The target is GcrA, a cell cycle regulator from Pseudomonadota bacteria. The site considered here is made of helices and the loops beside them.

Target sequence: MQSTWPLVKRWTAEEHHRLKTLAESGMRADEIAATLSRSEKAVRARAWQHGITLKLLAPKPGPPKRVHVKTR

The binder is an antibody Fv, which starts as: VH: EVQLVQSGAEVKKPGASVKVSCKASGYSITSYGTHWVRQAPGQGLEWIGGISLHYDLTVYRRKFQGRVTMTADTSTSTVYMELSSLRSEDTAVYYCARQFGPPPFDVWGQGTLVTVSS VL: DVQVTQSPSSLSASVGDRVTITCRSSQSLVDDDGNKYLSWYLHKPGKAPQLLIYEASKRASGVPDRFSGSGSGTDFTLTISSLQPEDFATYYCMQTDEFPFTFGQGTKVEIK

Backbone model:
Amino acid sequence: MQSTWPLVKRWTAEEHHRLKTLAESGMRADEIAATLSRSEKAVRARAWQHGITLKLLAPKPGPPKRVHVKTR
Amino acid sequence: EVQLVQSGAEVKKPGASVKVSCKASGYSITSYGTHWVRQAPGQGLEWIGGISLHYDLTVYRRKFQGRVTMTADTSTSTVYMELSSLRSEDTAVYYCARQFGPPPFDVWGQGTLVTVSS
Amino acid sequence: DVQVTQSPSSLSASVGDRVTITCRSSQSLVDDDGNKYLSWYLHKPGKAPQLLIYEASKRASGVPDRFSGSGSGTDFTLTISSLQPEDFATYYCMQTDEFPFTFGQGTKVEIK
């Protein structure tokens, strides 16, 4: 059972409010993560849970990975 | 019309793997999360995990971590769930569902019965 | 993990009855903007689950007026104002405040 995927630190009401405010201002997910001292994955997961739109970097170019189905 | 169509029923032996497909039509799987939920006989609904191409995340309930993989193919508008090391208790109907907005599951696939027996 | 517990586990009712089902969460499902991360589903054997209510009180498209949701914080209620023959099913609440998303254990509504 995964309680705080993939995080060990729970989101406080204050941190969650800051996430919303920063996202509304147009700050990118990586910048929000740095500002809140959270991993980018934690920021993306919390935003997903609550339907908060994030400005994301374009996917990195590189070799195919497990998200990419090999037989495109 | 928004629709999710799943692959057909599967019969597997313990220790095998199963890969269930969920083909979406009427919307982009890059814009909505896709979740997987199962119901074992006589049991309630159990969330397995989900994949979001928008947030670039895949999350799994801990009990399935290490046995489940969710992937997507945007060219065919299809999401997959693969469950490995199958056990008899994995016998269930598996559903895919679209997440809409603050995330209810508003559109569901028809279900795929996976039966694990020797 | 967030636990949600439904009450009752089952009930018997007649067509035309008012039915109330409750869902209690182990933590608040309401954020500081008042968004409520609780939804209700109807599930019949052999069919996919059907979304009835989202955000605690908003009726999904095509869902009849007899279905309504209410509640805030940790306590939520689904009400069927006048039970119809097609409403005999199992009802589930689900929290989506945090992963893992969790369902209540279900409430089976049976014909009396």

Binder residues are marked HC (heavy chain) or LC (light chain) and numbered sequentially along each chain; unmarked residues belong to the target. All structures and outcomes here are computed, not measured in an experiment. Each trial is built on, and compared with, the best design so far, called the reference.

## Trial 1: LC 37 and 99

What happens if we swap LC tyrosine 37 to asparagine and LC phenylalanine 99 to leucine?

Prediction: The pair is predicted to impair binding severely. In the reference, LC Tyr37 lies against target His50 and hydrogen-bonds to it, while LC Phe99 rests on Trp48 and Gln49. Without these rings, the antibody cannot be placed reliably on the target, and this trial cannot divide the blame.

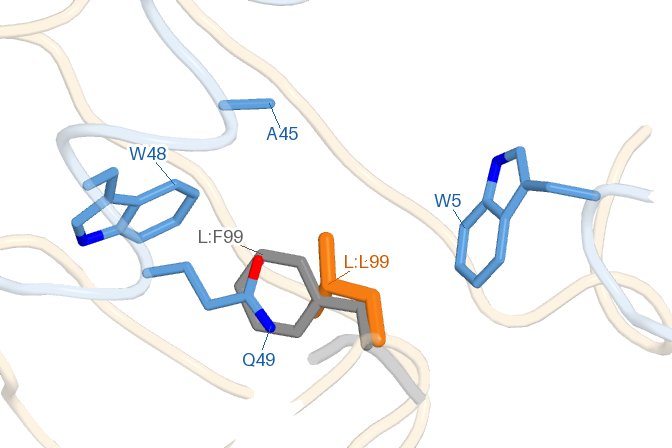
LC phenylalanine 99 to leucine is shown near target Trp48 and Gln49, with the old side chain gray, the new one orange and target residues blue. Throughout, dashed lines are the polar contacts of just the one model drawn; the text counts only contacts that most of the models share.

## Trial 2: HC 52

How does the design respond to swapping HC serine 52 to isoleucine?

Prediction: This swap is predicted to impair binding greatly. The small serine sits against target Trp48, and with isoleucine no dependable complex emerges. A nonpolar side chain that branches next to the backbone may fit this spot poorly.

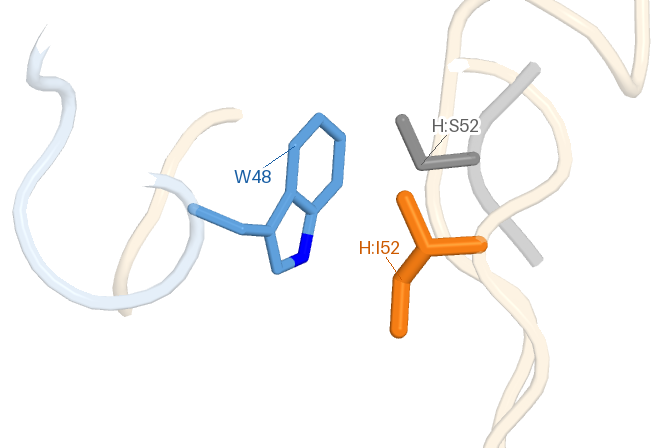
HC serine 52 to isoleucine is shown beside target Trp48.

## Trial 3: HC 54 and 102

What follows from HC histidine 54 to tyrosine together with HC proline 102 to glutamine?

Prediction: Together they are predicted to improve binding, and both enter the reference. HC Tyr54 only grazes target Leu54 and Leu56, as the histidine did, along with Thr53, and HC 102 makes no lasting contact in either form. The antibody shifts, and HC Tyr55 gains a hydrogen bond to the Ala47 backbone. The benefit may be indirect, and neither swap can claim it alone.

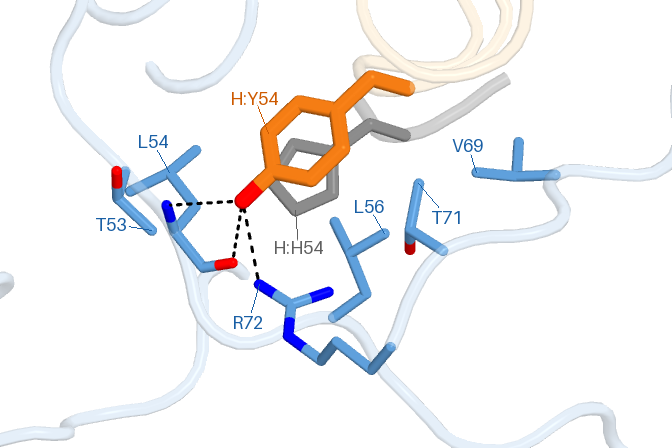
HC histidine 54 to tyrosine appears with target Thr53, Leu54 and Leu56.

## Trial 4: LC 37

What does LC tyrosine 37 to asparagine do on its own?

Prediction: It is predicted to impair binding. The tyrosine both packs and hydrogen-bonds with target His50, whereas asparagine scarcely reaches it. As the complex adjusts, LC Asp97 loses a hydrogen bond to His50 and LC Asp32 loses one to His17. A short polar group seems unable to replace the ring.

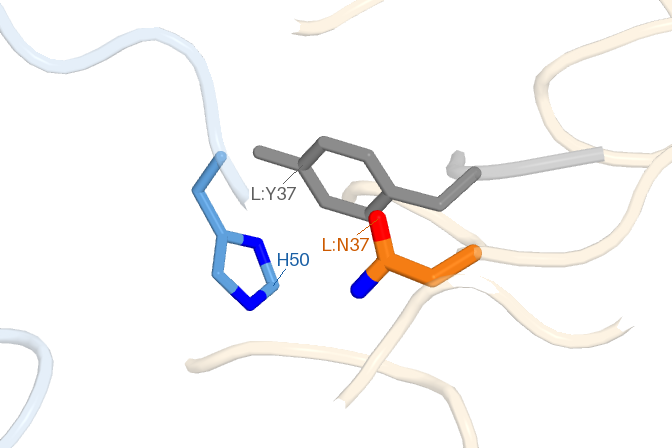
LC tyrosine 37 to asparagine is drawn beside target His50.

## Trial 5: HC 54 and LC 30

What should we expect from HC tyrosine 54 to histidine with LC valine 30 to aspartate?

Prediction: These swaps are predicted to impair binding. Either residue at HC 54 brushes the same target loop, and LC 30 has no steady partner before or after. Nearby, LC Asp32 trades its His17 hydrogen bond for contact with Ala13. The swapped residues' own contacts do not explain the result.

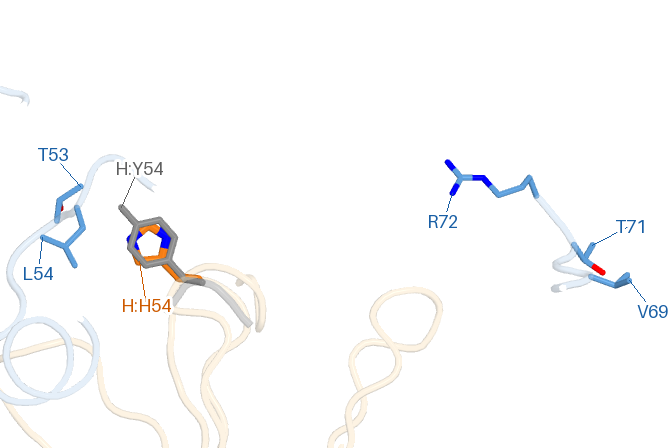
HC tyrosine 54 to histidine appears near target Thr53 and Leu54.

## Trial 6: LC 32 and 101

Where do LC aspartate 32 to histidine and LC phenylalanine 101 to leucine take us?

Prediction: The combination is predicted to impair binding. LC His32 still meets target His17 but lacks the aspartate's hydrogen bond, and LC Leu101 gives up a faint contact with Gln49. Elsewhere, HC Tyr55 exchanges its bond to the Ala47 backbone for one to Leu54, and LC Asp97 loses a bond to His50. Either swap could be responsible.

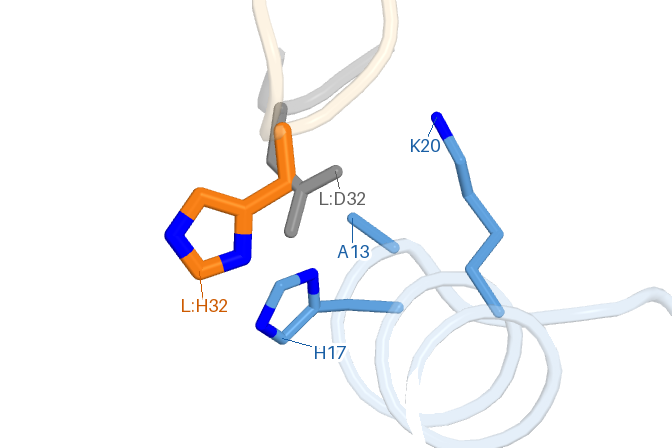
LC aspartate 32 to histidine is shown with target Ala13, His17 and Lys20.

## Trial 7: HC 57 and LC 37

What if HC leucine 57 to tryptophan accompanies LC tyrosine 37 to asparagine?

Prediction: This pairing is predicted to impair binding sharply. In the reference, HC Leu57 nestles among target Lys41, Arg44, Ala45 and Trp48, and LC Tyr37 holds His50; the variant finds no convincing placement. Since the LC swap alone costs less, tryptophan probably adds harm by crowding the helix.

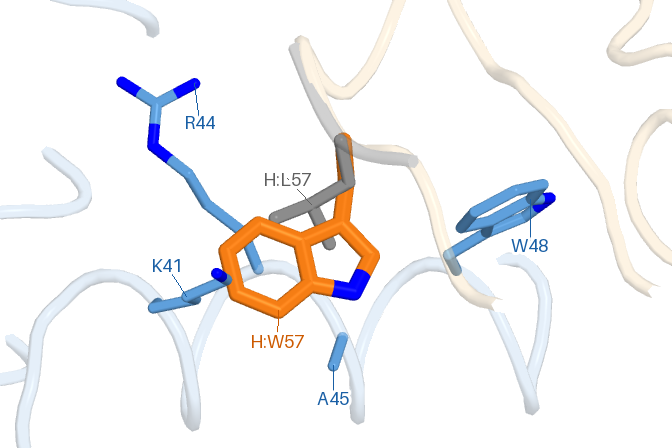
HC leucine 57 to tryptophan is overlaid on the reference pose, with target Lys41, Arg44, Ala45 and Trp48.

## Trial 8: LC 99

How does LC phenylalanine 99 to leucine fare by itself?

Prediction: Alone, it is predicted to impair binding greatly. The phenylalanine spans target Ala45, Trp48 and Gln49; leucine keeps Gln49 and meets Trp5 but leaves the other two. Hydrogen bonds to His17 and His50 also go as the antibody moves. This patch apparently needs a broad, flat ring as well as a hydrophobic surface.

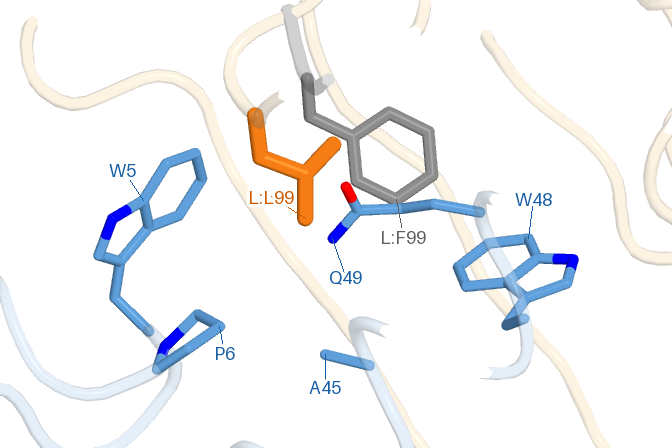
LC phenylalanine 99 to leucine appears with target Trp5, Ala45, Trp48 and Gln49.

## Trial 9: HC 55 and LC 98

What comes of HC tyrosine 55 to tryptophan plus LC glutamate 98 to tyrosine?

Prediction: The two are predicted to impair binding. HC Trp55 keeps most of the tyrosine's contacts and adds target Gly51, but loses the bond to the Ala47 backbone. LC Tyr98 engages Trp11 and Arg46, where glutamate only skimmed Arg46 and Gln49. The contacts give no clear reason, a reminder that adding them need not help.

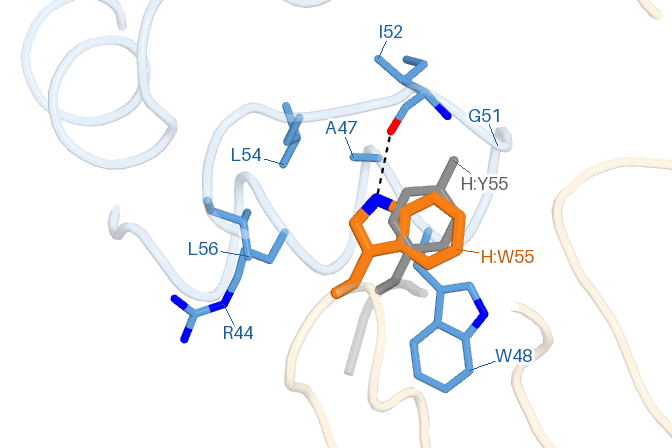
HC tyrosine 55 to tryptophan is drawn among target Arg44, Ala47, Trp48, Gly51 and Ile52.

## Trial 10: HC 57

What is the effect of HC leucine 57 to phenylalanine?

Prediction: The swap is predicted to impair binding severely. The ring retains target Lys41, Ala45 and Trp48 but loses Arg44, and HC Val59 comes away from Trp48. Leucine's smaller, more pliable shape likely fits this helix face without displacing its neighbours.

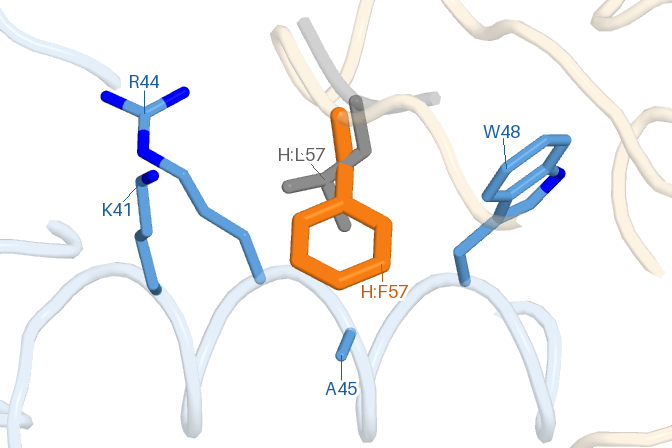
HC leucine 57 to phenylalanine is shown against target Lys41, Arg44, Ala45 and Trp48.

## Trial 11: HC 55 and 57

How about HC tyrosine 55 to valine and HC leucine 57 to glutamate?

Prediction: Jointly they are predicted to impair binding greatly. HC Val55 keeps its backbone bond to target Arg44 but loses the bonds to Ala47 and Ile52 and the contact with Leu54. HC Glu57 forms a salt bridge with Lys41 while leaving Arg44 and Ala45. The new charge pair seems too little to repay these losses.

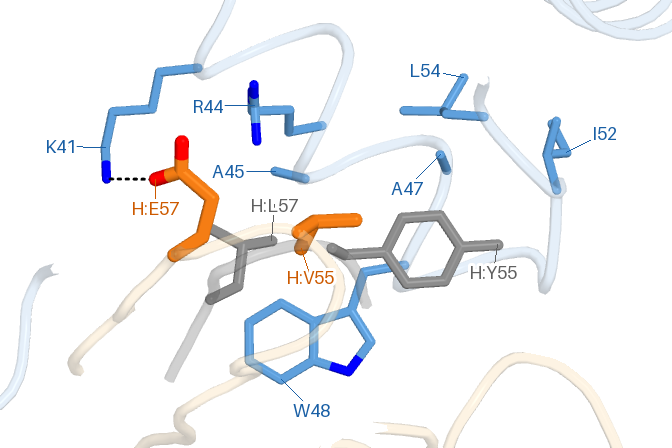
HC tyrosine 55 to valine and HC leucine 57 to glutamate appear with target Lys41, Arg44, Trp48 and Ile52.

## Trial 12: HC 54

Which way does HC tyrosine 54 to arginine move the design?

Prediction: Arginine is predicted to improve binding, and it joins the reference. Like the tyrosine, it only brushes the target loop. In the shifted complex, however, HC Tyr55 gains packing against Arg44 and Leu56 and a bond to the Leu54 backbone, though the bonds to Ala47 and His17 are lost. The gain may come from seating that neighbour better.

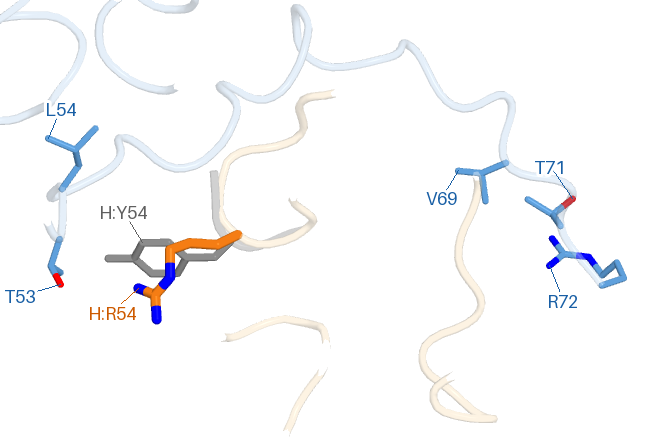
HC tyrosine 54 to arginine is drawn near target Thr53 and Leu54.

## Trial 13: HC 55

What happens when we swap HC tyrosine 55 to glutamate?

Prediction: Glutamate is predicted to impair binding sharply. The backbone bond to target Arg44 and the contact with Trp48 survive, but the other packing vanishes, as do the bonds to the Ile52 and Leu54 backbones. A charged group probably suits this largely nonpolar pocket poorly.

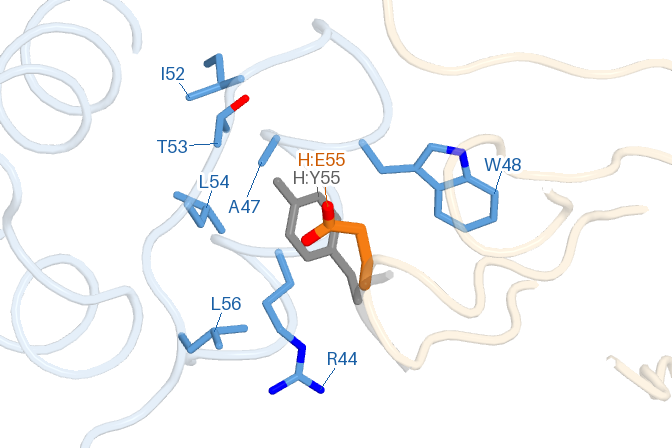
HC tyrosine 55 to glutamate is shown among target Arg44, Trp48, Ile52 and Leu54.

## Trial 14: LC 97 and 98

What do LC aspartate 97 to tyrosine and LC glutamate 98 to tyrosine bring?

Prediction: They are predicted to impair binding severely. LC Tyr97 keeps the backbone bonds to target Arg46 and His50, but mere packing replaces the aspartate's salt bridge and side-chain hydrogen bond. LC Tyr98 leans on Arg10, which glutamate only grazed. Removing acids from a basic patch is a plausible cause, though neither swap is isolated.

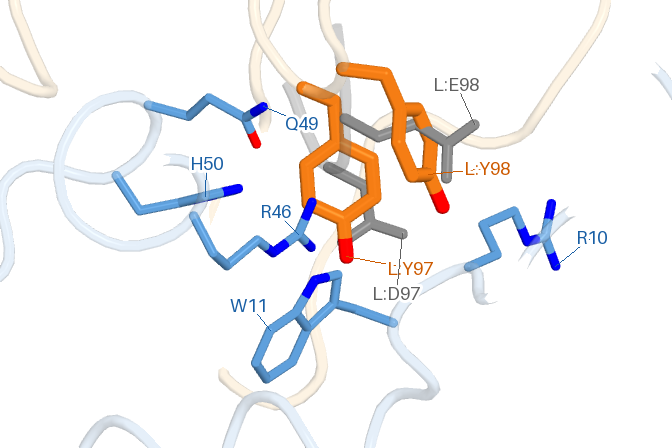
LC aspartate 97 to tyrosine and LC glutamate 98 to tyrosine appear with target Arg10, Arg46 and His50.

## Trial 15: HC 52 and LC 35

What results from HC serine 52 to asparagine with LC asparagine 35 to serine?

Prediction: The pair is predicted to improve binding, and both swaps are kept. HC Asn52 rests on target Trp48 as serine did, while LC Ser35 drops a faint contact with Lys20. LC Asp31 now meets His16, and LC Asp32 leaves Ala13 to hydrogen-bond with His17 again. That adjustment may explain the gain, but the credit cannot be split.

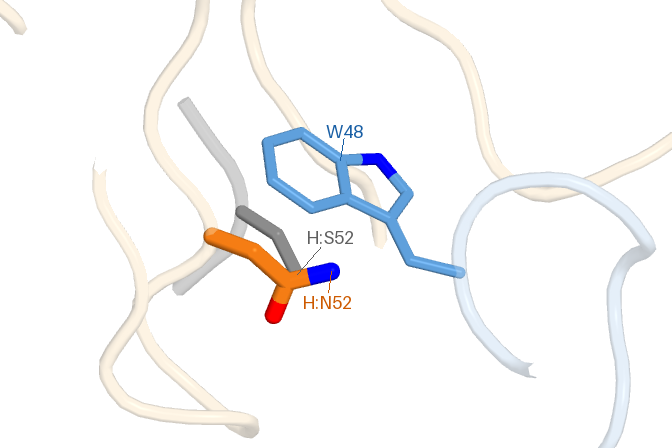
HC serine 52 to asparagine is drawn beside target Trp48.

## What the target wants

The best design comes from trial 15 and is predicted to bind far better than the start. It carries HC serine 52 to asparagine, HC histidine 54 to arginine, HC proline 102 to glutamine and LC asparagine 35 to serine.

Final sequence: VH: EVQLVQSGAEVKKPGASVKVSCKASGYSITSYGTHWVRQAPGQGLEWIGGINLRYDLTVYRRKFQGRVTMTADTSTSTVYMELSSLRSEDTAVYYCARQFGQPPFDVWGQGTLVTVSS VL: DVQVTQSPSSLSASVGDRVTITCRSSQSLVDDDGSKYLSWYLHKPGKAPQLLIYEASKRASGVPDRFSGSGSGTDFTLTISSLQPEDFATYYCMQTDEFPFTFGQGTKVEIK

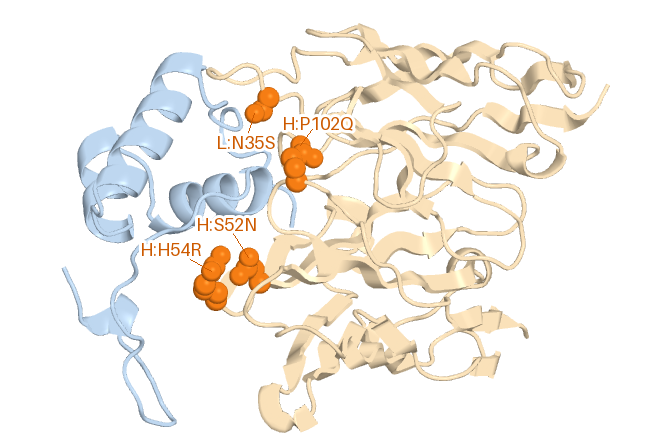
The whole final complex shows the target in pale blue, the binder in pale orange and the side chains that differ from the start as orange spheres.

The predictions favor a close fit around target Trp48: tyrosine at HC 55 to pack and bond to the loop backbone, leucine at HC 57 against the helix, and phenylalanine at LC 99. Beside this core, they favor LC Tyr37 and LC Asp97 on His50, with acidic LC residues facing Arg10, Lys20 and Arg46. The predicted gains come with swaps around these anchors, namely arginine at HC 54 and, as part of a pair, polar asparagine at HC 52.

They argue against isoleucine at HC 52, aromatic bulk at HC 57, tyrosines replacing both acids at LC 97 and 98, and removing the rings at HC 55, LC 37 or LC 99.